Sequence determinants of a minibinder against an archease domain-containing protein

The target is an archease domain-containing protein from a Nitrososphaerota archaeon.

Target sequence: MELPYRYIDDISVADAAIEVNSDTLEGIFIDSGKALTNTMVDDLKSIRTDIEYSFKVESREIDLLLYEFLEKLVIEKDANQMLFSEFEVKINQTENNSIISVIAHGEHIDYNRHELCADVKAVTLHKFNLTKEKENWKAEMILDI

Starting minibinder: RRRDREDRWGDYSEEFRRDHRRYRDAAEEIYRLEARGGDLDGEERARLRRLFEEAKELRIRIVRKYEPDRAPRYERFIRERFR

Here is the predicted structure of the unmutated complex.
């Protein structure tokens, strides 16, 4: 099976455009988090899952919930030099709100073991999109690198 | 097709990246101050409040400038996050 995400070619050296597909909403979050990390590390499997980081995010709109989830990961990378390769998520939706509870698994950046690629400086709201067609979810995003 | 997807994603300007980086700098400092919790002194608390307002204002300006069609929805989101 191919990866649930792909990078759009012909993008400038200063950005990375990503398309993520999943048949579940939880999968979109998990696979988007993996795609974000895989932008920064050549081999996602080189990241050990030694450290757990738990957090919650909430939003009235599900696409902005995904945005906040990803932005939290970038903030952790910048503030504590953490990279996360595995995610456990639970999404609870009400009529007026959505909350995601996350357990992220990873480690501090290891410059000897991690083959680092692009540094993700930001997740942008520019052309950020989350849509569902029938039973398939698709997320599209641009990362500032 | 592939060409259409490239045009849809389009290049975004160095100006956007610069504007967005200013927001990111403020957000990172907010995170560091909040991680200290109750250890903040009065000046640090005042700084945190100023950073909150700065981050809010920067995000709103960014969405108005670069995503005008989505700006009302994004501004509402930003204002709710920074109340």
């Amino acid at each position: 099976m191919e990866l649930p995400y792909r990078y759009i070619d012909d993008i400038s050296v200063a950005d990375a455009a990503i398309e993520v597909n999943s048949d579940t909403l939880e999968g979109i979050f998990i696979d988007s988090g993996k795609a974000l990390t895989n932008t920064m590390v050549d081999d996602l499997k080189s990241i050990r899952t030694d450290i757990e980081y738990s957090f919650k995010v909430e939003s009235r709109e599900i696409d902005l919930l995904l945005y906040e989830f990803l932005e939290k990961l970038v903030i952790e990378k910048d503030a504590n030099q953490m990279l996360f390769s595995e995610f456990e998520v639970k999404i609870n939706q009400t009529e007026n709100n959505s909350i995601i509870s996350v357990i992220a698994h990873g480690e501090h950046i290891d410059y000897n073991r991690h083959e680092l690629c692009a540094d993700v400086k930001a997740v942008t709201l520019h052309k950020f999109n989350l849509t569902k067609e029938k039973e398939n979810w698709k997320a599209e995003m641009i990362l500032d690198i | 097709r592939r060409r259409d997807r490239e045009d849809r994603w389009g290049d975004y300007s160095e100006e956007f990246r610069r504007d967005h980086r200013r927001y990111r700098d403020a957000a990172e400092e907010i995170y560091r101050l909040e991680a200290r919790g109750g250890d903040l002194d009065g000046e640090e608390r005042a700084r945190l409040r100023r950073l909150f307002e700065e981050a809010k204002e920067l995000r709103i300006r960014i969405v108005r400038k670069y995503e005008p069609d989505r700006a009302p929805r994004y501004e509402r989101f930003i204002r709710e996050r920074f109340r």

Every structure and binding effect described here is a computational prediction, not a measurement.

The first mutant carries Phe77→Leu in helix 3 of the starting binder, which has no reliable placement on the target. It behaves in prediction as a compromised binder. Its own placement is also uncertain, so contacts cannot explain the decline, and the starting design remains the incumbent, the best design so far.

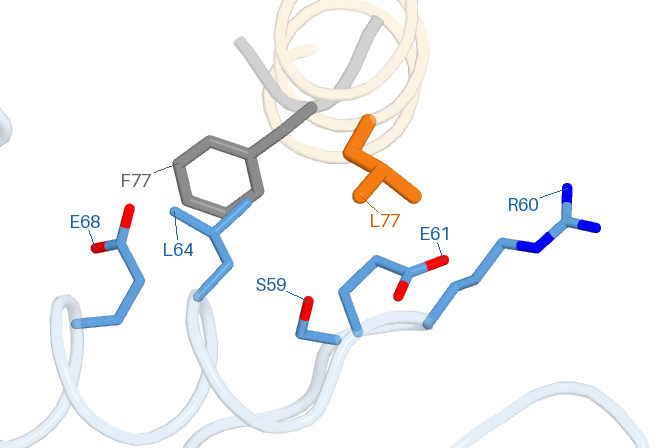
Phe77→Leu is shown with target Ser59, Arg60, Glu61, Leu64 and Glu68, with the old side chain gray, the new one orange and target residues blue. Throughout, dashed lines are the polar contacts of just the one model drawn; the text goes by what most predictions agree on, which may be fewer bonds.

Arg5→Glu, Arg17→Leu and His20→Thr together alter helix 1, where no contacts can be assigned. If the binder is edited in this way, it is expected to bind less strongly. No dependable complex emerges, and the mutations are discarded without their effects being separated.

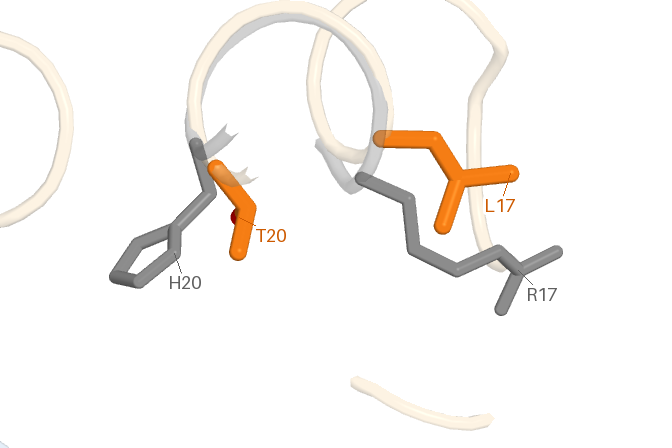
Arg17→Leu and His20→Thr are shown with the old binder laid onto the new pose and no target residue near enough to draw.

The next mutant combines Trp9→Met in helix 1, Arg59→Gln in helix 2 and Arg76→Glu in helix 3, again at positions without assignable partners. It seems that this set, placed in the incumbent, is highly favorable to predicted binding. The binder now adopts a defined pose, in which its Gln59 hydrogen-bonds to target Tyr67, its Glu76 forms a salt bridge with target Arg60, and its Met9 only grazes target Lys127. Reversing the charge at position 76 may turn repulsion into attraction, although no single mutation can be credited. All three are carried forward.

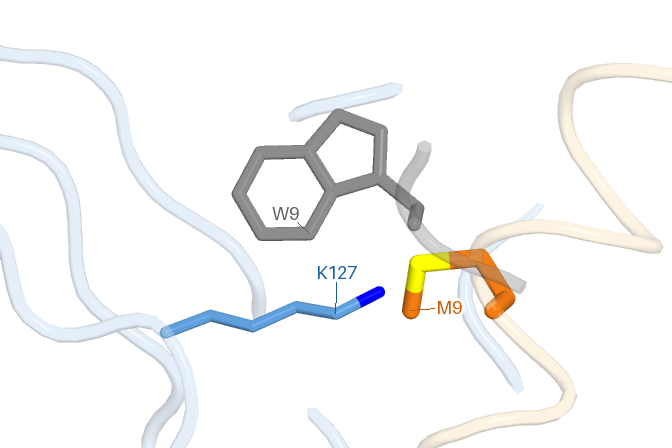
Trp9→Met is shown with target Lys127, the old binder laid onto the new pose.

Gln59→Ile replaces the helix 2 amide that hydrogen-bonds to target Tyr67. With isoleucine swapped in, the design ends up a much weaker predicted binder and can no longer be placed reliably. Isoleucine cannot hydrogen-bond to the tyrosine hydroxyl, which suggests that this polar contact helps to fix the pose.

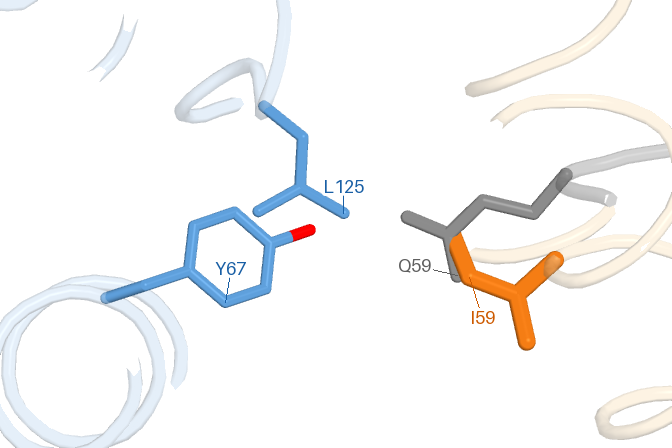
Gln59→Ile is shown with target Tyr67 and Leu125.

Glu67→Asp shortens a residue in the binder loop between helices 2 and 3. The glutamate rests against target His126 and hydrogen-bonds both to it and to the backbone of target Lys127. In the prediction, this mutant looks like a large step backward. Aspartate keeps the histidine contacts but loses the backbone bond, and binder Val63 parts from target Leu125. Since the charge is unchanged, reach is probably what matters.

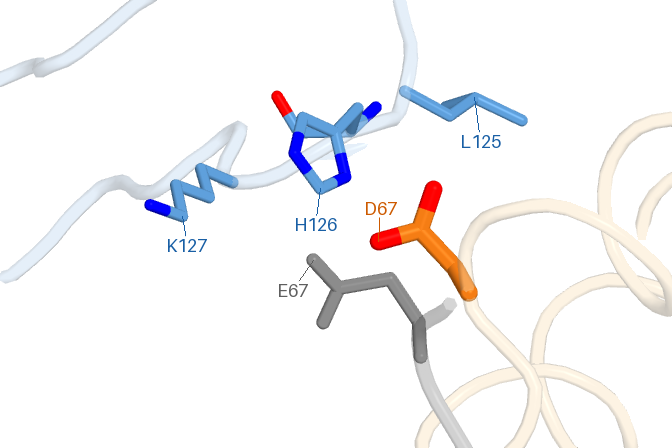
Glu67→Asp is shown with target Leu125, His126 and Lys127.

Gln59→Met puts a flexible, nonpolar side chain in place of the binder's hydrogen-bonding partner for target Tyr67. This variant probably binds worse, according to the model. Methionine lies against target Leu125, but the tyrosine bond is gone, as is the contact of binder Val63 with that leucine. Both nonpolar replacements thus point to a role for the amide, with the unbranched one perhaps easier to accommodate.

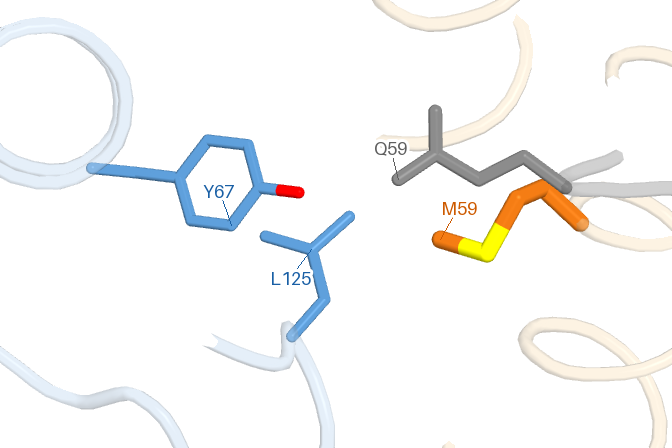
Gln59→Met is shown with target Tyr67 and Leu125.

Phe77→Asp exchanges a helix 3 ring that, in the incumbent, lies across target Leu64, Tyr67 and Glu68. The variant behaves computationally as a poorer binder. Aspartate touches target Ser59 and Leu64 and hydrogen-bonds to that serine and the backbone of target Arg60, while the pose shifts and helix 1 changes partners. The new polar contacts apparently do not repay the loss of a broad aromatic surface against the target helix.

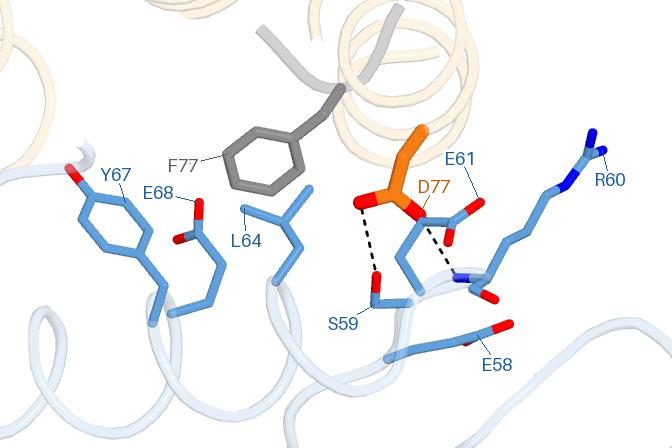
Phe77→Asp is shown with target residues including Ser59, Arg60, Leu64, Tyr67 and Glu68.

Arg73→Asn alters a helix 3 residue that leans on target Glu61 and forms a salt bridge with target Asp63. So edited, the binder is predicted to bind far less strongly. Asparagine makes no persistent contact, probably because it has neither the length nor the positive charge to engage this acidic patch.

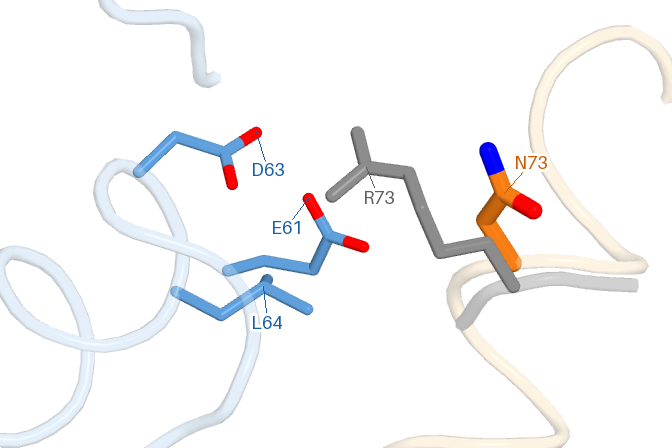
Arg73→Asn is shown with target Glu61, Asp63 and Leu64.

Arg5→Tyr, Glu67→Arg and Glu76→Gly are introduced together. Binder Arg5 has no stable partner, whereas Glu67 holds target His126 and Lys127, and Glu76 pairs with target Arg60. The combination seems strongly unfavorable to computed binding, and the pose becomes undefined. Loss of both carboxylates is a plausible cause, as is a helix-weakening glycine, but their contributions cannot be separated.

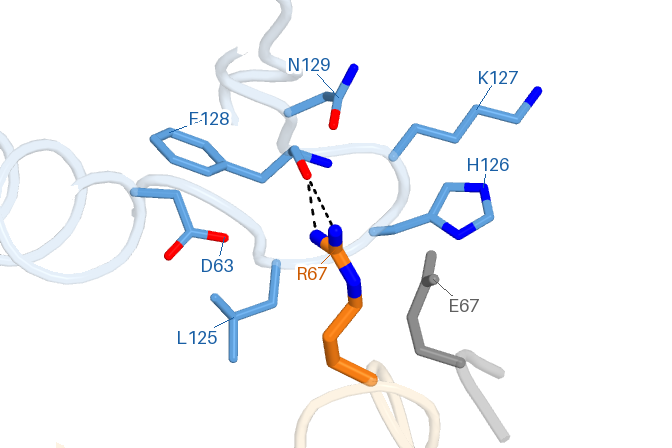
Glu67→Arg is shown with target Asp63 and Leu125 through Asn129.

Tyr74→Phe removes the hydroxyl from a helix 3 ring seated against target Leu64 and Leu125. With this swap, the design ends up a stronger predicted binder and becomes the incumbent. Phenylalanine keeps both leucine contacts, binder Gln59 and Ile78 now also reach target Leu125, and binder Tyr66 meets target His126, although hydrogen bonds to target Ser12 and Asn129 are lost elsewhere. A wholly nonpolar ring likely lets the binder settle more closely around the leucines.

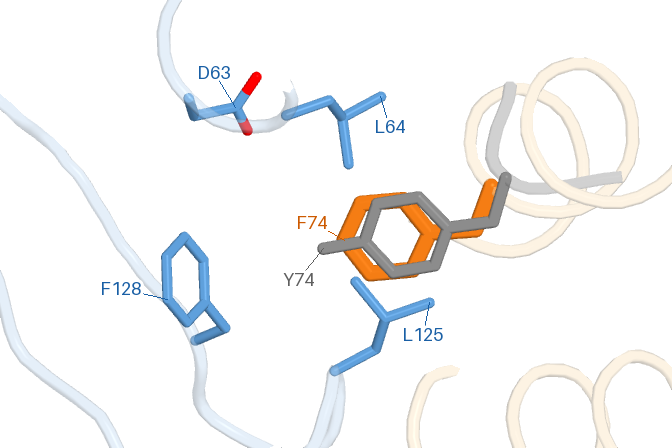
Tyr74→Phe is shown with target Asp63, Leu64, Leu125 and Phe128.

Val63→Ile adds one carbon to a helix 2 residue touching target Leu125. As modelled, the mutant looks like a substantial setback. Isoleucine still touches the leucine and binder Tyr31 gains a contact with target Ala79, but binder Gln59 loses its contact with that leucine. Crowding is possible, although these modest changes do not explain so large an effect.

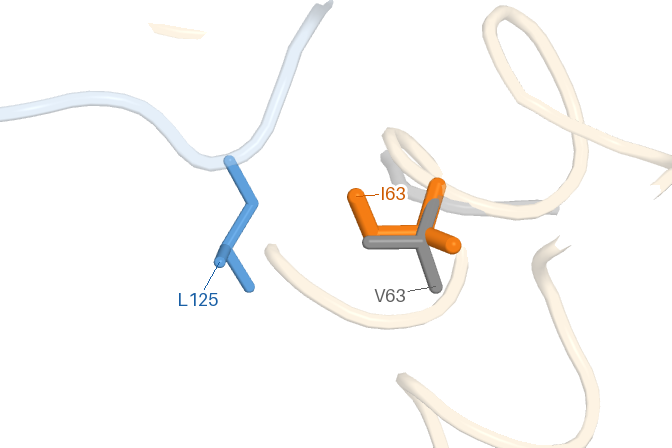
Val63→Ile is shown with target Leu125.

Glu67→Ser, Phe74→Gln and Glu76→Lys jointly change the binder's partners for the target's His126 loop, leucine pair and Arg60, respectively. The prediction is that this variant probably binds much worse. No trustworthy pose remains. A shorter loop residue, a polar group on the leucines and a positive charge facing arginine could each contribute.

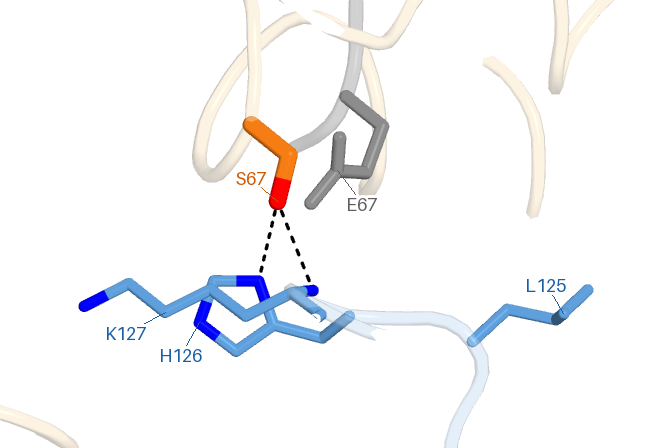
Glu67→Ser is shown with target Leu125, His126 and Lys127.

Ser13→Ala modifies a helix 1 residue that only brushes target Ser12. The variant behaves as a compromised binder in the model. Alanine contacts target Val13, while binder Arg17 loses its contact with target Ala14. This small exchange offers no clear explanation, and serine is retained.

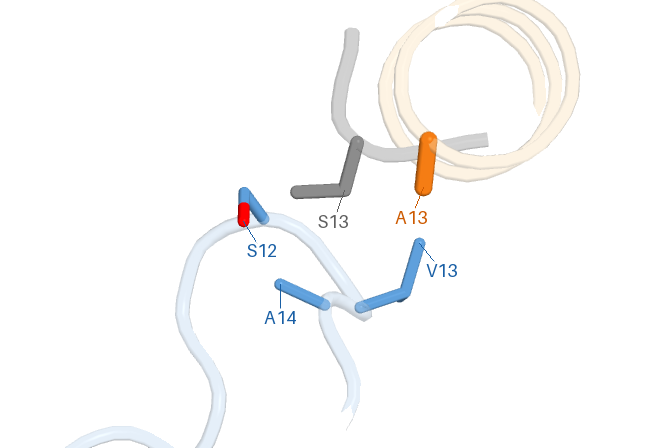
Ser13→Ala is shown with target Ser12, Val13 and Ala14.

Glu28→Arg reverses the charge of a helix 1 residue with no lasting target contact. If the binder carries this mutation, it is expected to bind more strongly, and the mutant becomes the incumbent. Arginine forms salt bridges with target Asp78 and Asp119 and lies along target Lys121. It also approaches the positive charge of target Lys77, but attraction to the aspartates appears to outweigh that repulsion.

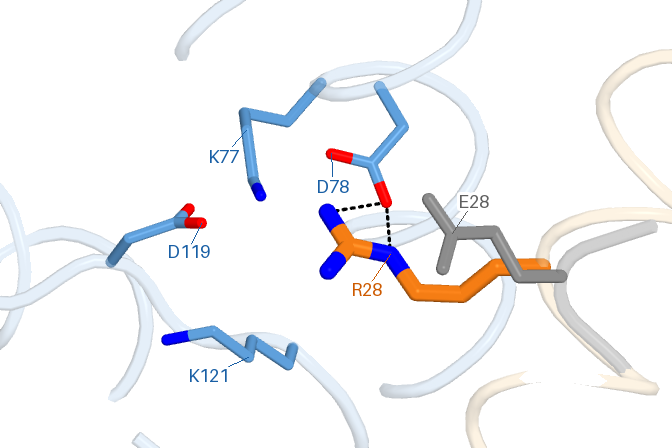
Glu28→Arg is shown with target Lys77, Asp78, Asp119 and Lys121.

Phe16→Met replaces a helix 1 ring that covers target Thr124 and His126. Placed in the incumbent, it seems unfavorable to predicted binding. Methionine retains only the histidine contact. Binder His20 also loses its hydrogen bond to target Asp144, and binder Arg28 releases target Asp119 and Lys121. The rigid ring may therefore help position helix 1 for contacts farther along its length.

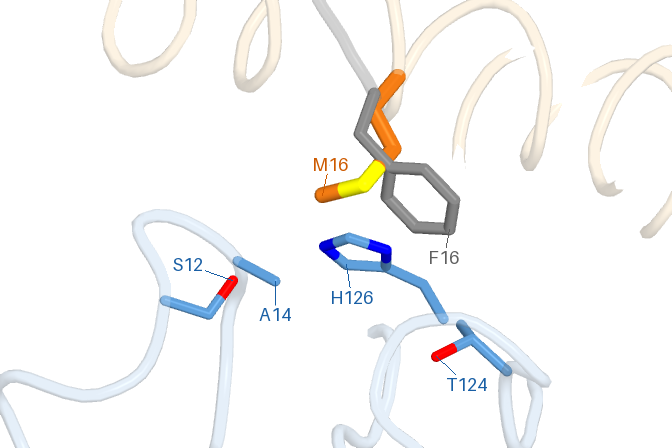
Phe16→Met is shown with target Ser12, Ala14, Thr124 and His126.

Arg73→Lys, Phe77→Trp and Ile78→Val all fall in helix 3. Binder Arg73 now pairs with both target Glu61 and Asp63, Phe77 covers target Leu64, Tyr67 and Glu68, and Ile78 touches target Leu125. With all three swapped in, the design ends up a far weaker binder in the computation. Lysine keeps only the aspartate salt bridge and valine loses steady contact, whereas tryptophan adds a contact with target Leu125 and a hydrogen bond to target Glu68. The pose shifts, and binder Gln59 no longer bonds to target Tyr67. Even chemically conservative changes may upset a close fit, though none can be blamed individually.

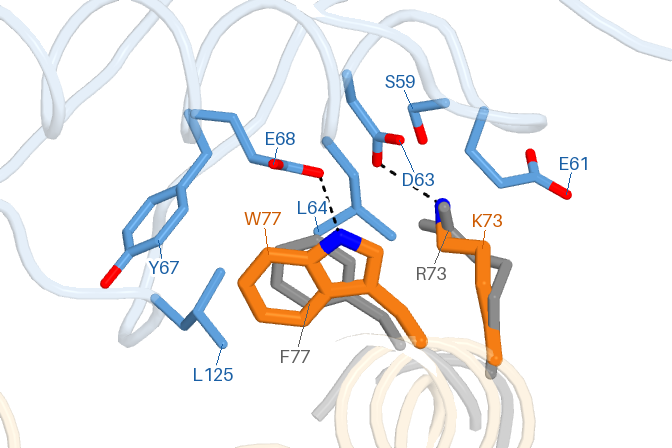
Phe77→Trp and Arg73→Lys are shown with target residues including Glu61, Asp63, Leu64, Tyr67, Glu68 and Leu125.

Phe74→Lys places a charge where the binder's ring meets target Leu64 and Leu125. The mutant looks like a major step backward in predicted binding. Lysine hydrogen-bonds to the target backbone at Leu125 and Phe128 and still touches the former, but it leaves target Leu64, and helix 1 loses contacts with target Thr124 and Asp78. The new bonds probably cannot offset the cost of drawing a charge out of water onto a nonpolar patch, and phenylalanine stays.

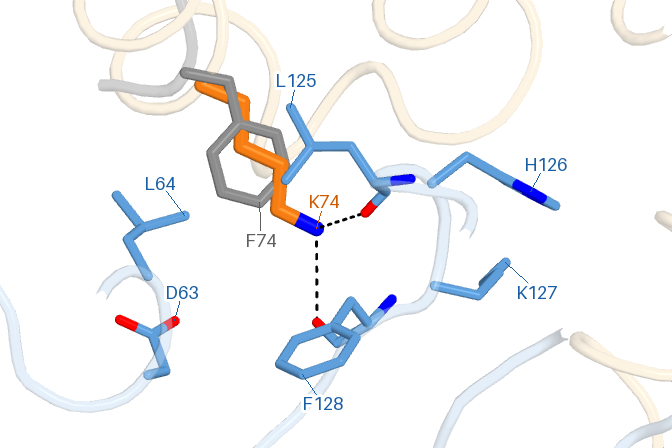
Phe74→Lys is shown with target Asp63, Leu64 and Leu125 through Phe128.

The best design overall carries Trp9→Met, Glu28→Arg, Arg59→Gln, Tyr74→Phe and Arg76→Glu. It is predicted to bind far better than the starting design, through a confidently modelled interface.

Final sequence: RRRDREDRMGDYSEEFRRDHRRYRDAAREIYRLEARGGDLDGEERARLRRLFEEAKELQIRIVRKYEPDRAPRFEEFIRERFR

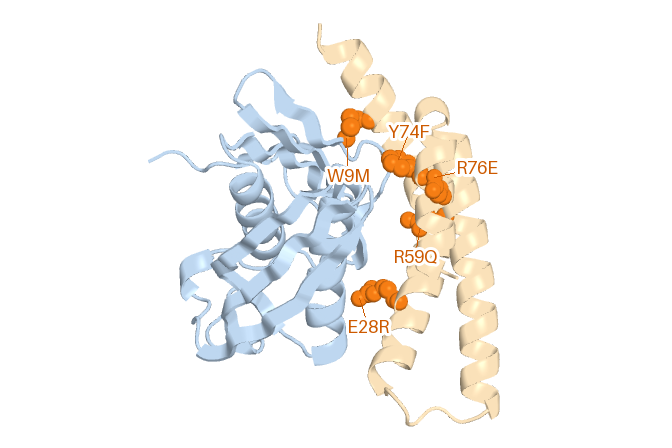
The final complex is shown with the target pale blue, the binder pale orange and the side chains that differ from the start as orange spheres.

The predictions favor a closely fitted nonpolar center over target Leu64 and Leu125, supplied by binder Phe74, Phe77, Val63 and Ile78. Beside it they favor polar groups of suitable reach, with binder Gln59 meeting target Tyr67 and binder Glu67 meeting target His126 and the Lys127 backbone. An aromatic ring at binder position 16 suits target Thr124 and His126. Around the edge, long side chains match the target's charges: binder Arg73 with target Glu61 and Asp63, binder Arg28 with target Asp78 and Asp119, and binder Glu76 with target Arg60, although position 76, like 78, is never varied alone. The same predictions argue against charge at binder positions 74 and 77, nonpolar replacements at 59, extra bulk at 63 and shorter side chains at 67 and 73, even where a substitution brings new contacts of its own.